# Side-chain replacements in a minibinder against a DUF1488 protein

The target is a DUF1488 domain-containing protein from Enterobacterales, or one domain of it: MNQAIQFPDREEWNVITRKVHFPVLINGMLAECTVSESLLHKRYSLNVEAISLFQDNRWDIEEEFEVLIKQDPDQESGTYSLPEDK

The starting binder has 65 residues: MTREERIERGILAIDVMLGAIRKKYKDEFLAYGKRAGLTPRQAQRIVRPIFAEIRRELVAEVRAQ

Predicted starting complex, target first:
Amino acid sequence: MNQAIQFPDREEWNVITRKVHFPVLINGMLAECTVSESLLHKRYSLNVEAISLFQDNRWDIEEEFEVLIKQDPDQESGTYSLPEDK
Amino acid sequence: MTREERIERGILAIDVMLGAIRKKYKDEFLAYGKRAGLTPRQAQRIVRPIFAEIRRELVAEVRAQ
């Protein structure tokens, strides 16, 4: 299914969930993407703030989310996240 | 629609537009960076403040309406 996936140039660090939150529009419908601090630290660097790691690697991260969204574009929760796997 | 709601929608539209521009020209930014000896991460670091300045100016215009 062809889908219009757009990532607004917007992101926020959530100190409570300890995740970077950022929006995505799927065929004009707003949904949310999250990436945990633990994933960012494990994948990139332990000594850098999660928001900075997200910003520095945003293009790669967005591509990963595009794959997830194309596989399940109607996810009921309205939230997509990268697996915490190693 | 309240003034606050109009501003909020305008800022979302700006962010959508900037995201689309960033995506559309991603490969060109990476290619130019590579020719200059930059990693993809370094290229993104150069591009980010440019988009932030553009965003700041556009947001100010929306708030002034």

The site spans a target loop carrying P8, D9 and R10, the nearby strand residue L25, and a helical stretch from Q55 to E66, where W59 sits among acidic side chains. Binder helices 1 and 2 face this surface. All structures and binding outcomes here are computed, and none comes from an experiment. Each variant is compared with its parent, the best design up to that point, and its replacements are carried forward only where stated.

## The target loop and the approach to W59

The first variant combines G19F and R22E in helix 1 with Q44S in helix 2. In the parent, G19 grazes target F7 and D9, R22 forms a salt bridge with target D9 and rests on W59, and Q44 hydrogen-bonds to the target backbone at D56, R58 and W59. Predicted binding is greatly reduced, and no reliable bound arrangement emerges. Glutamate may repel target D9 and phenylalanine may crowd the loop, but the three effects cannot be separated.

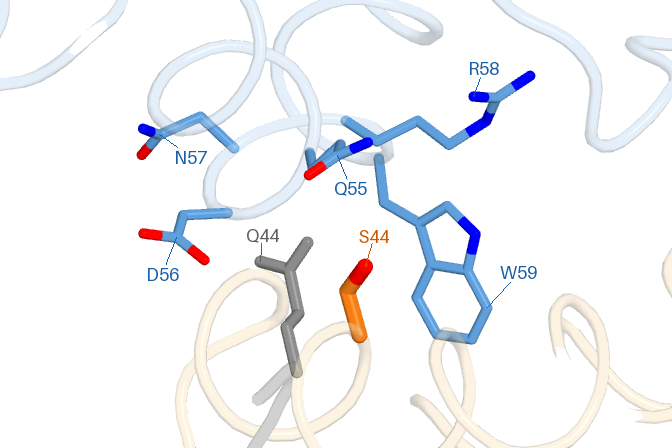
Q44S beside target D56, R58 and W59, with the old side chain in gray, the new one in orange and target residues in blue. Throughout, dashed lines are the polar contacts of just the one model drawn; a bond that most other predictions lack is treated as absent in the text.

L12Y and D15H alter helix 1 where L12 touches target P8, and where D15 makes a backbone hydrogen bond with target D9 and a salt bridge with R10. The pair sharply reduces predicted binding and leaves the binder's placement uncertain. Losing the negative charge opposite target R10 is one plausible cause, and bringing a hydroxyl to a nonpolar surface is another.

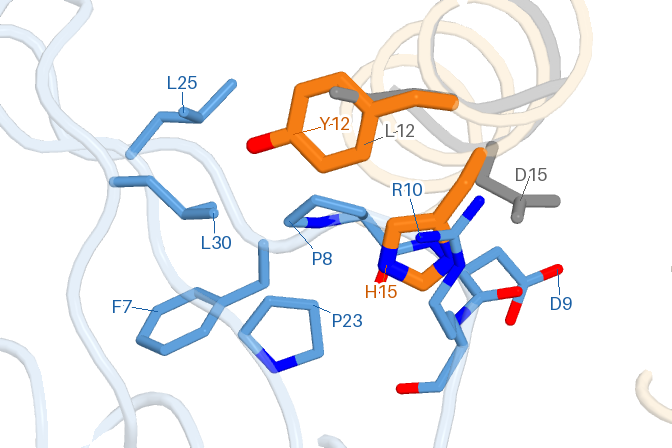
L12Y and D15H, laid onto the parent's pose, near target P8, D9, R10 and L25.

R22L alone replaces the arginine that pairs with target D9 and lies against W59. Predicted binding is strongly reduced, with no dependable model of the complex. Leucine can offer nonpolar contact but cannot pair with aspartate, which suggests that arginine's charge and reach matter here.

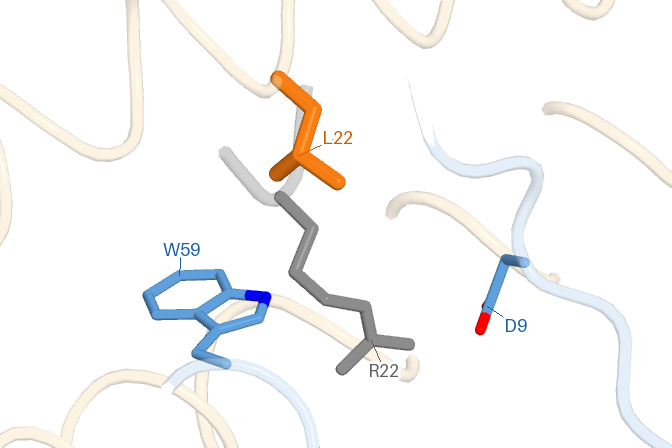
R22L with target D9 and W59.

L12F enlarges the side chain lying against target P8. This improves predicted binding and is carried forward. Phenylalanine keeps that contact and also reaches target L25, probably covering more of the hydrophobic patch between loop and strand.

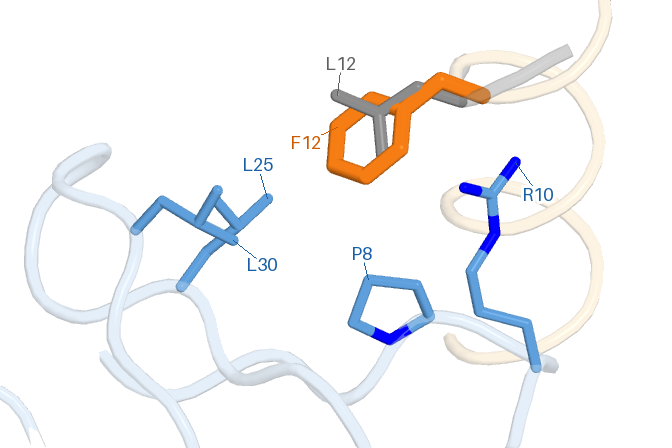
L12F among target P8, R10, L25 and L30.

In helix 2, Q44Y replaces the glutamine bonded to the backbone of target D56, R58 and W59. Predicted binding is essentially unchanged, so Q44 stays. Tyrosine gives up the hydrogen bonds and lies against target Q55, D56 and W59, where its broad ring may compensate for their loss.

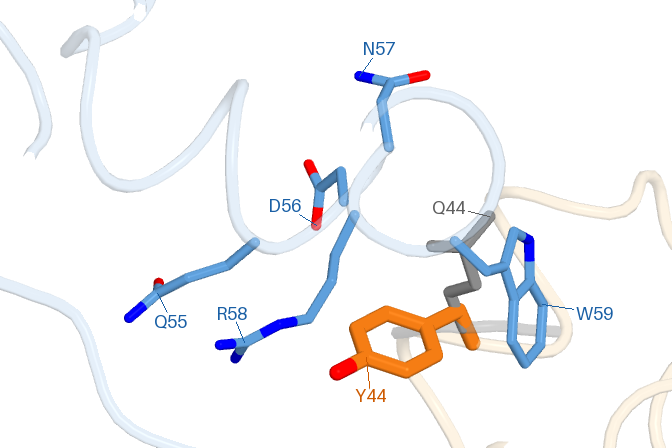
Q44Y along target Q55 to W59.

F12Y adds a hydroxyl to the ring touching target P8 and L25, while R22K changes the partner of target D9. Predicted binding is greatly reduced, and the complex cannot be modelled with confidence. Both replacements are chemically conservative, but burying a hydroxyl can be costly, and lysine lacks arginine's flat, multiply hydrogen-bonding tip. Either could be responsible.

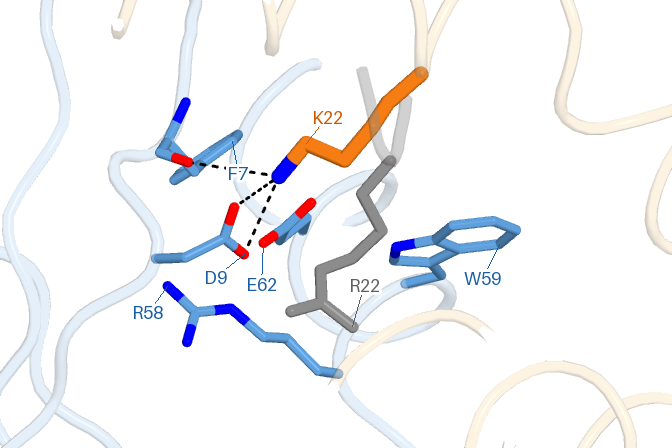
R22K near target D9, R58, W59 and E62.

## The acidic residues of the target's helical stretch

I11T changes a helix 1 residue at the fringe of target R10, and R41V replaces a helix 2 arginine salt-bridged to target D56. Together they improve predicted binding, and both enter the parent. T11 remains marginal, while V41 touches target D56 without a charge pair. That salt bridge appears dispensable, but the contacts do not explain the gain.

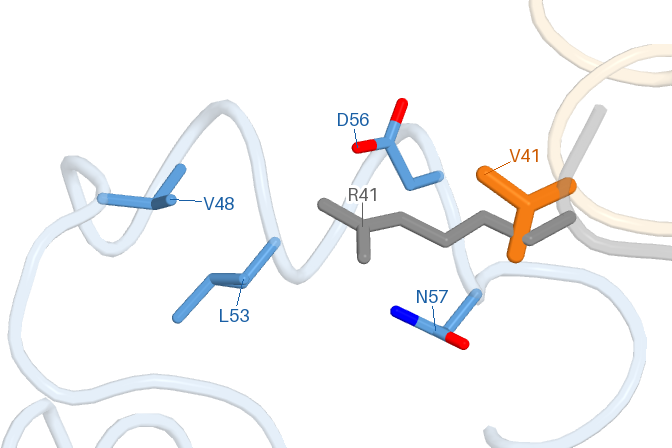
R41V near target L53, D56 and N57.

The next variant carries G19S, K26Y and V41K. Binder G19 lies close to target F7 and D9, K26 rests on target W59 and pairs with E63, and V41 meets target D56. The result is a large reduction in predicted binding, without a trustworthy pose. Crowding at position 19 or loss of the K26 salt bridge could contribute, though neither is tested alone.

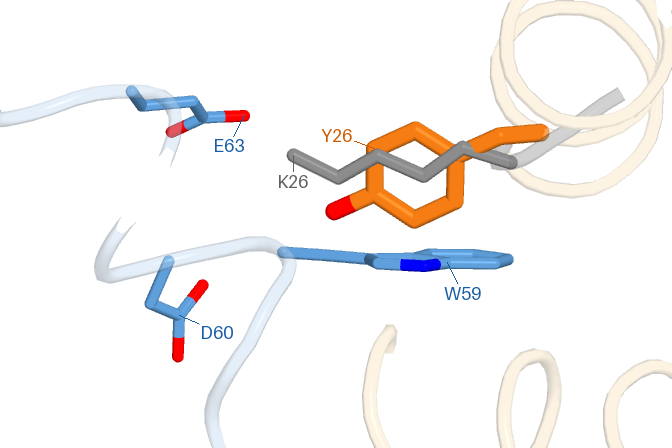
K26Y with target W59, D60 and E63.

K23R exchanges the helix 1 lysine paired with target E66 for another basic residue. It leaves predicted binding about the same and is not kept. Arginine preserves the salt bridge and adds a hydrogen bond to the backbone of target I5, apparently to little net benefit.

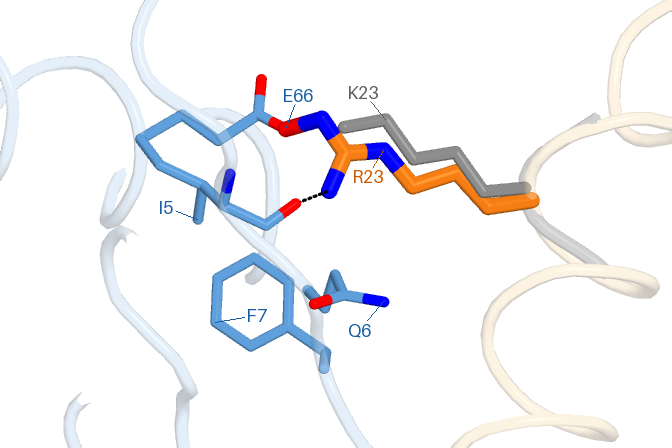
K23R near target I5, Q6, F7 and E66.

## The loop surface and the flank of helix 1

D15N neutralizes the aspartate paired with target R10, and F51Y modifies a helix 2 ring that only skims target D9. Predicted binding is severely reduced. N15 keeps the backbone hydrogen bond to target D9, and Y51 stays peripheral, but target R10 loses its salt bridges to both position 15 and binder E8. This lost charge pairing is the likelier cause, although Y51 may contribute.

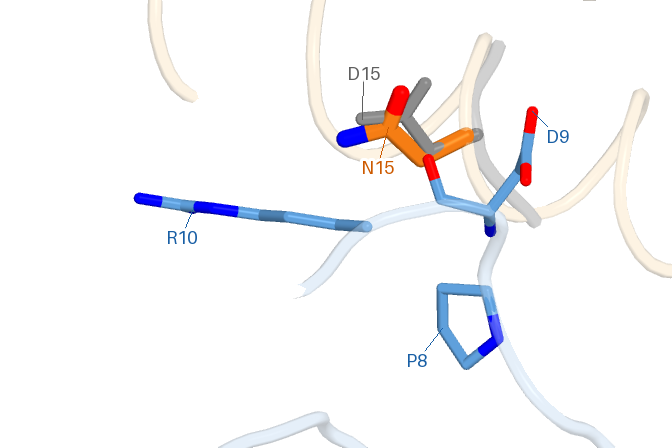
D15N against target P8, D9 and R10.

V16W puts a bulky ring in place of the helix 1 valine nestled against target P8 and L25. It greatly reduces predicted binding. Tryptophan retains contact with target L25 and hydrogen-bonds to Q6, but no longer meets P8. The space probably suits a compact side chain.

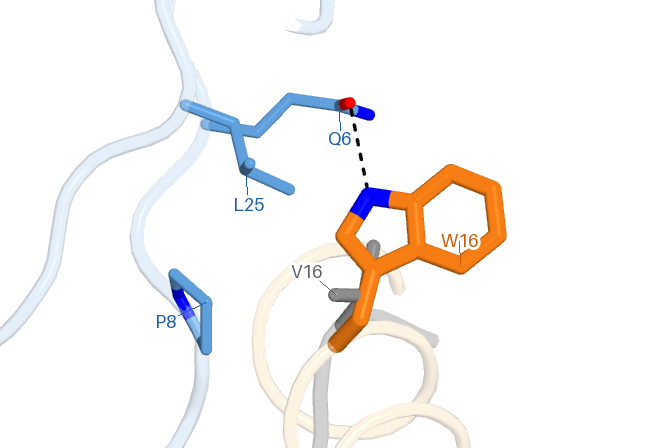
V16W with target Q6, P8 and L25.

K24R affects a helix 1 position with no persistent contact to the target. Predicted binding is effectively unchanged, and the parent keeps lysine. Arginine also stays clear of the target, consistent with a charge-preserving replacement outside the interface.

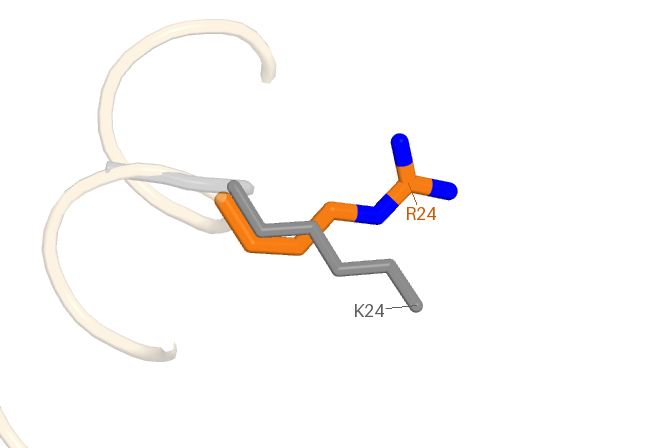
K24R, with no target residue near enough to be drawn.

## Target Q55 and the hydrophobic patch

R48N shortens the helix 2 residue that touches and hydrogen-bonds to target Q55. Predicted binding is improved, and this variant becomes the parent. Asparagine bonds to the backbone of target Q55, while binder Q44 gains contact with target D56. A shorter polar side chain may let helix 2 settle more snugly.

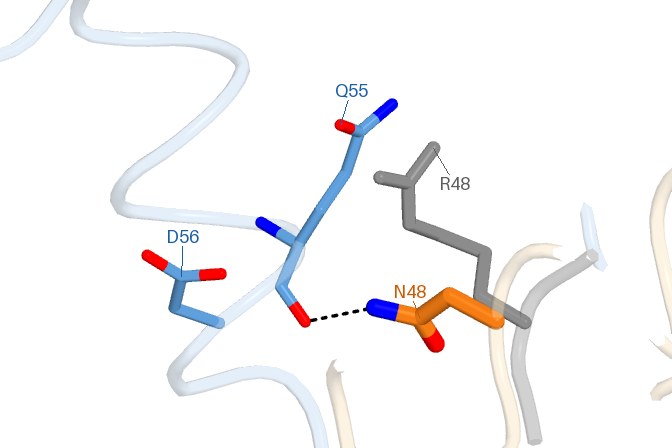
R48N beside target Q55 and D56.

F12L is next combined with K23R. In the parent, F12 contacts target P8, R10 and L25, and K23 pairs with target E66. Predicted binding is reduced. Leucine reaches only target P8, while arginine again adds its bond to the backbone of target I5. Because K23R alone is neutral and L12F alone is favorable, the smaller side chain at position 12 probably explains the decline.

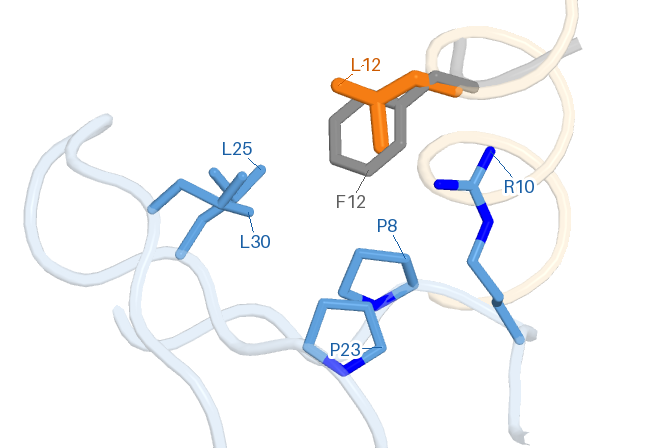
F12L among target P8, R10, L25 and L30.

## Around target W59, D9 and R10

F29N, L30Y and Y32A lie late in helix 1, where binder F29 and L30 both touch target W59 and Y32 has no stable target partner. The combination improves predicted binding, and all three are retained. N29 still meets target W59, and A32 remains out of contact. Y30 lies against target W59 and E63 and hydrogen-bonds to D60 and the backbone of W59 and D60. Elsewhere, binder R22 trades contact with target R58 and W59 for closer contact with D9, and binder Y25 reaches target W59. The bonds from Y30 are a plausible source of the gain, but no variant isolates them.

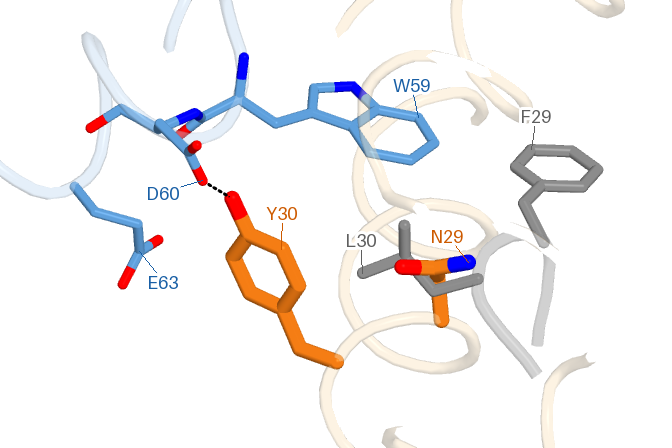
L30Y and F29N near target W59, D60 and E63, with the old binder laid onto the new pose.

R22V and R55Y replace two arginines, the first paired with target D9 and the second, in helix 2, close to the like charge of target R10. Predicted binding is greatly reduced, and no convincing complex forms in the model. Any relief of repulsion at position 55 is probably outweighed by the loss of R22, in line with R22L.

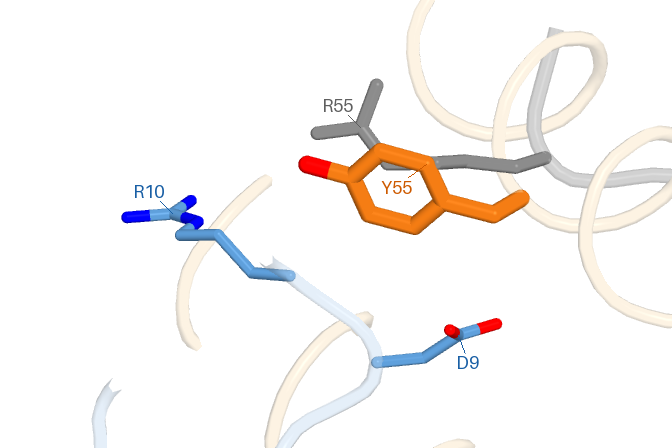
R55Y, laid onto the parent's pose, near target D9 and R10.

D15I and V16L change neighboring binder residues, the aspartate paired with target R10 and the valine touching target P8 and L25. A large reduction in predicted binding follows. I15 keeps the backbone bond to target D9 but cannot form the salt bridge, L16 loses target P8, and binder F12 loses target P8, R10 and L30. The missing charge and added bulk may both disturb how helix 1 sits on the loop.

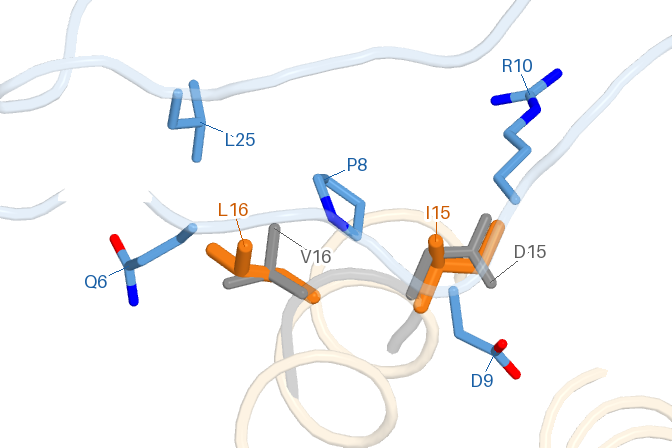
D15I and V16L with target P8, D9, R10 and L25.

D27P, Y30L and I50F replace the tyrosine bonded to target W59 and D60, along with two residues that make no lasting target contact. Predicted binding is reduced. Binder P27 now touches target W59, but neither binder L30 nor F50 engages the target steadily, and binder K26 loses its salt bridge to target E62. Loss of the tyrosine's bonds is a likely factor, though proline may also distort helix 1.

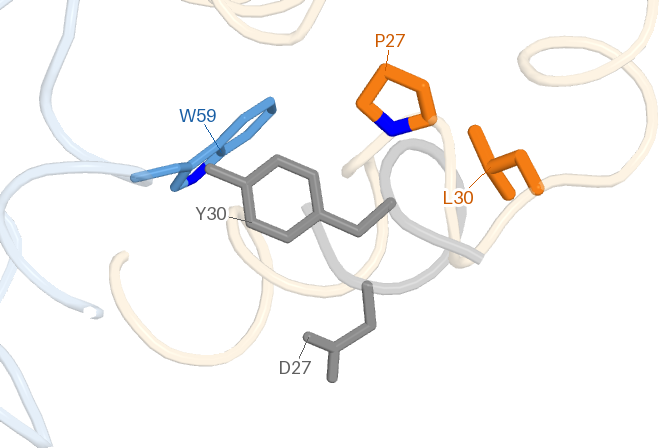
Y30L and D27P near target W59, with the old binder laid onto the new pose.

## The whole interface

The best design carries I11T, L12F, F29N, L30Y, Y32A, R41V and R48N. Its predicted binding is greatly improved over the start, and its interface is modelled with confidence.

Its sequence is: MTREERIERGTFAIDVMLGAIRKKYKDENYAAGKRAGLTPVQAQRIVNPIFAEIRRELVAEVRAQ

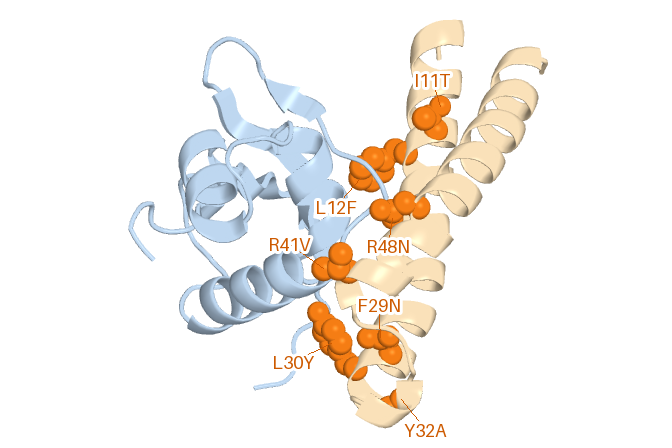
The final complex, with the target in pale blue, the binder in pale orange and side chains that differ from the start as orange spheres.

At the target loop, the predictions favor complementary charges beside a close hydrophobic fit. Binder R22 pairs with target D9, and binder D15 with target R10, although the case for D15 rests on combined replacements. Phenylalanine at binder position 12 and a compact valine at 16 cover target P8 and L25.

Along the target's helical stretch, the predictions favor a short hydrogen-bonding asparagine at binder position 48 and, less certainly, tyrosine at 30 and lysine at 26, which surround target W59 and engage its acidic neighbors. Binder positions 23 and 24 accept lysine or arginine, 44 accepts glutamine or tyrosine, and 41 appears not to need a charge. The predictions argue against replacing R22, shrinking F12 or enlarging V16, and they suggest caution about neutralizing D15, adding a hydroxyl to F12 or placing a side chain at G19.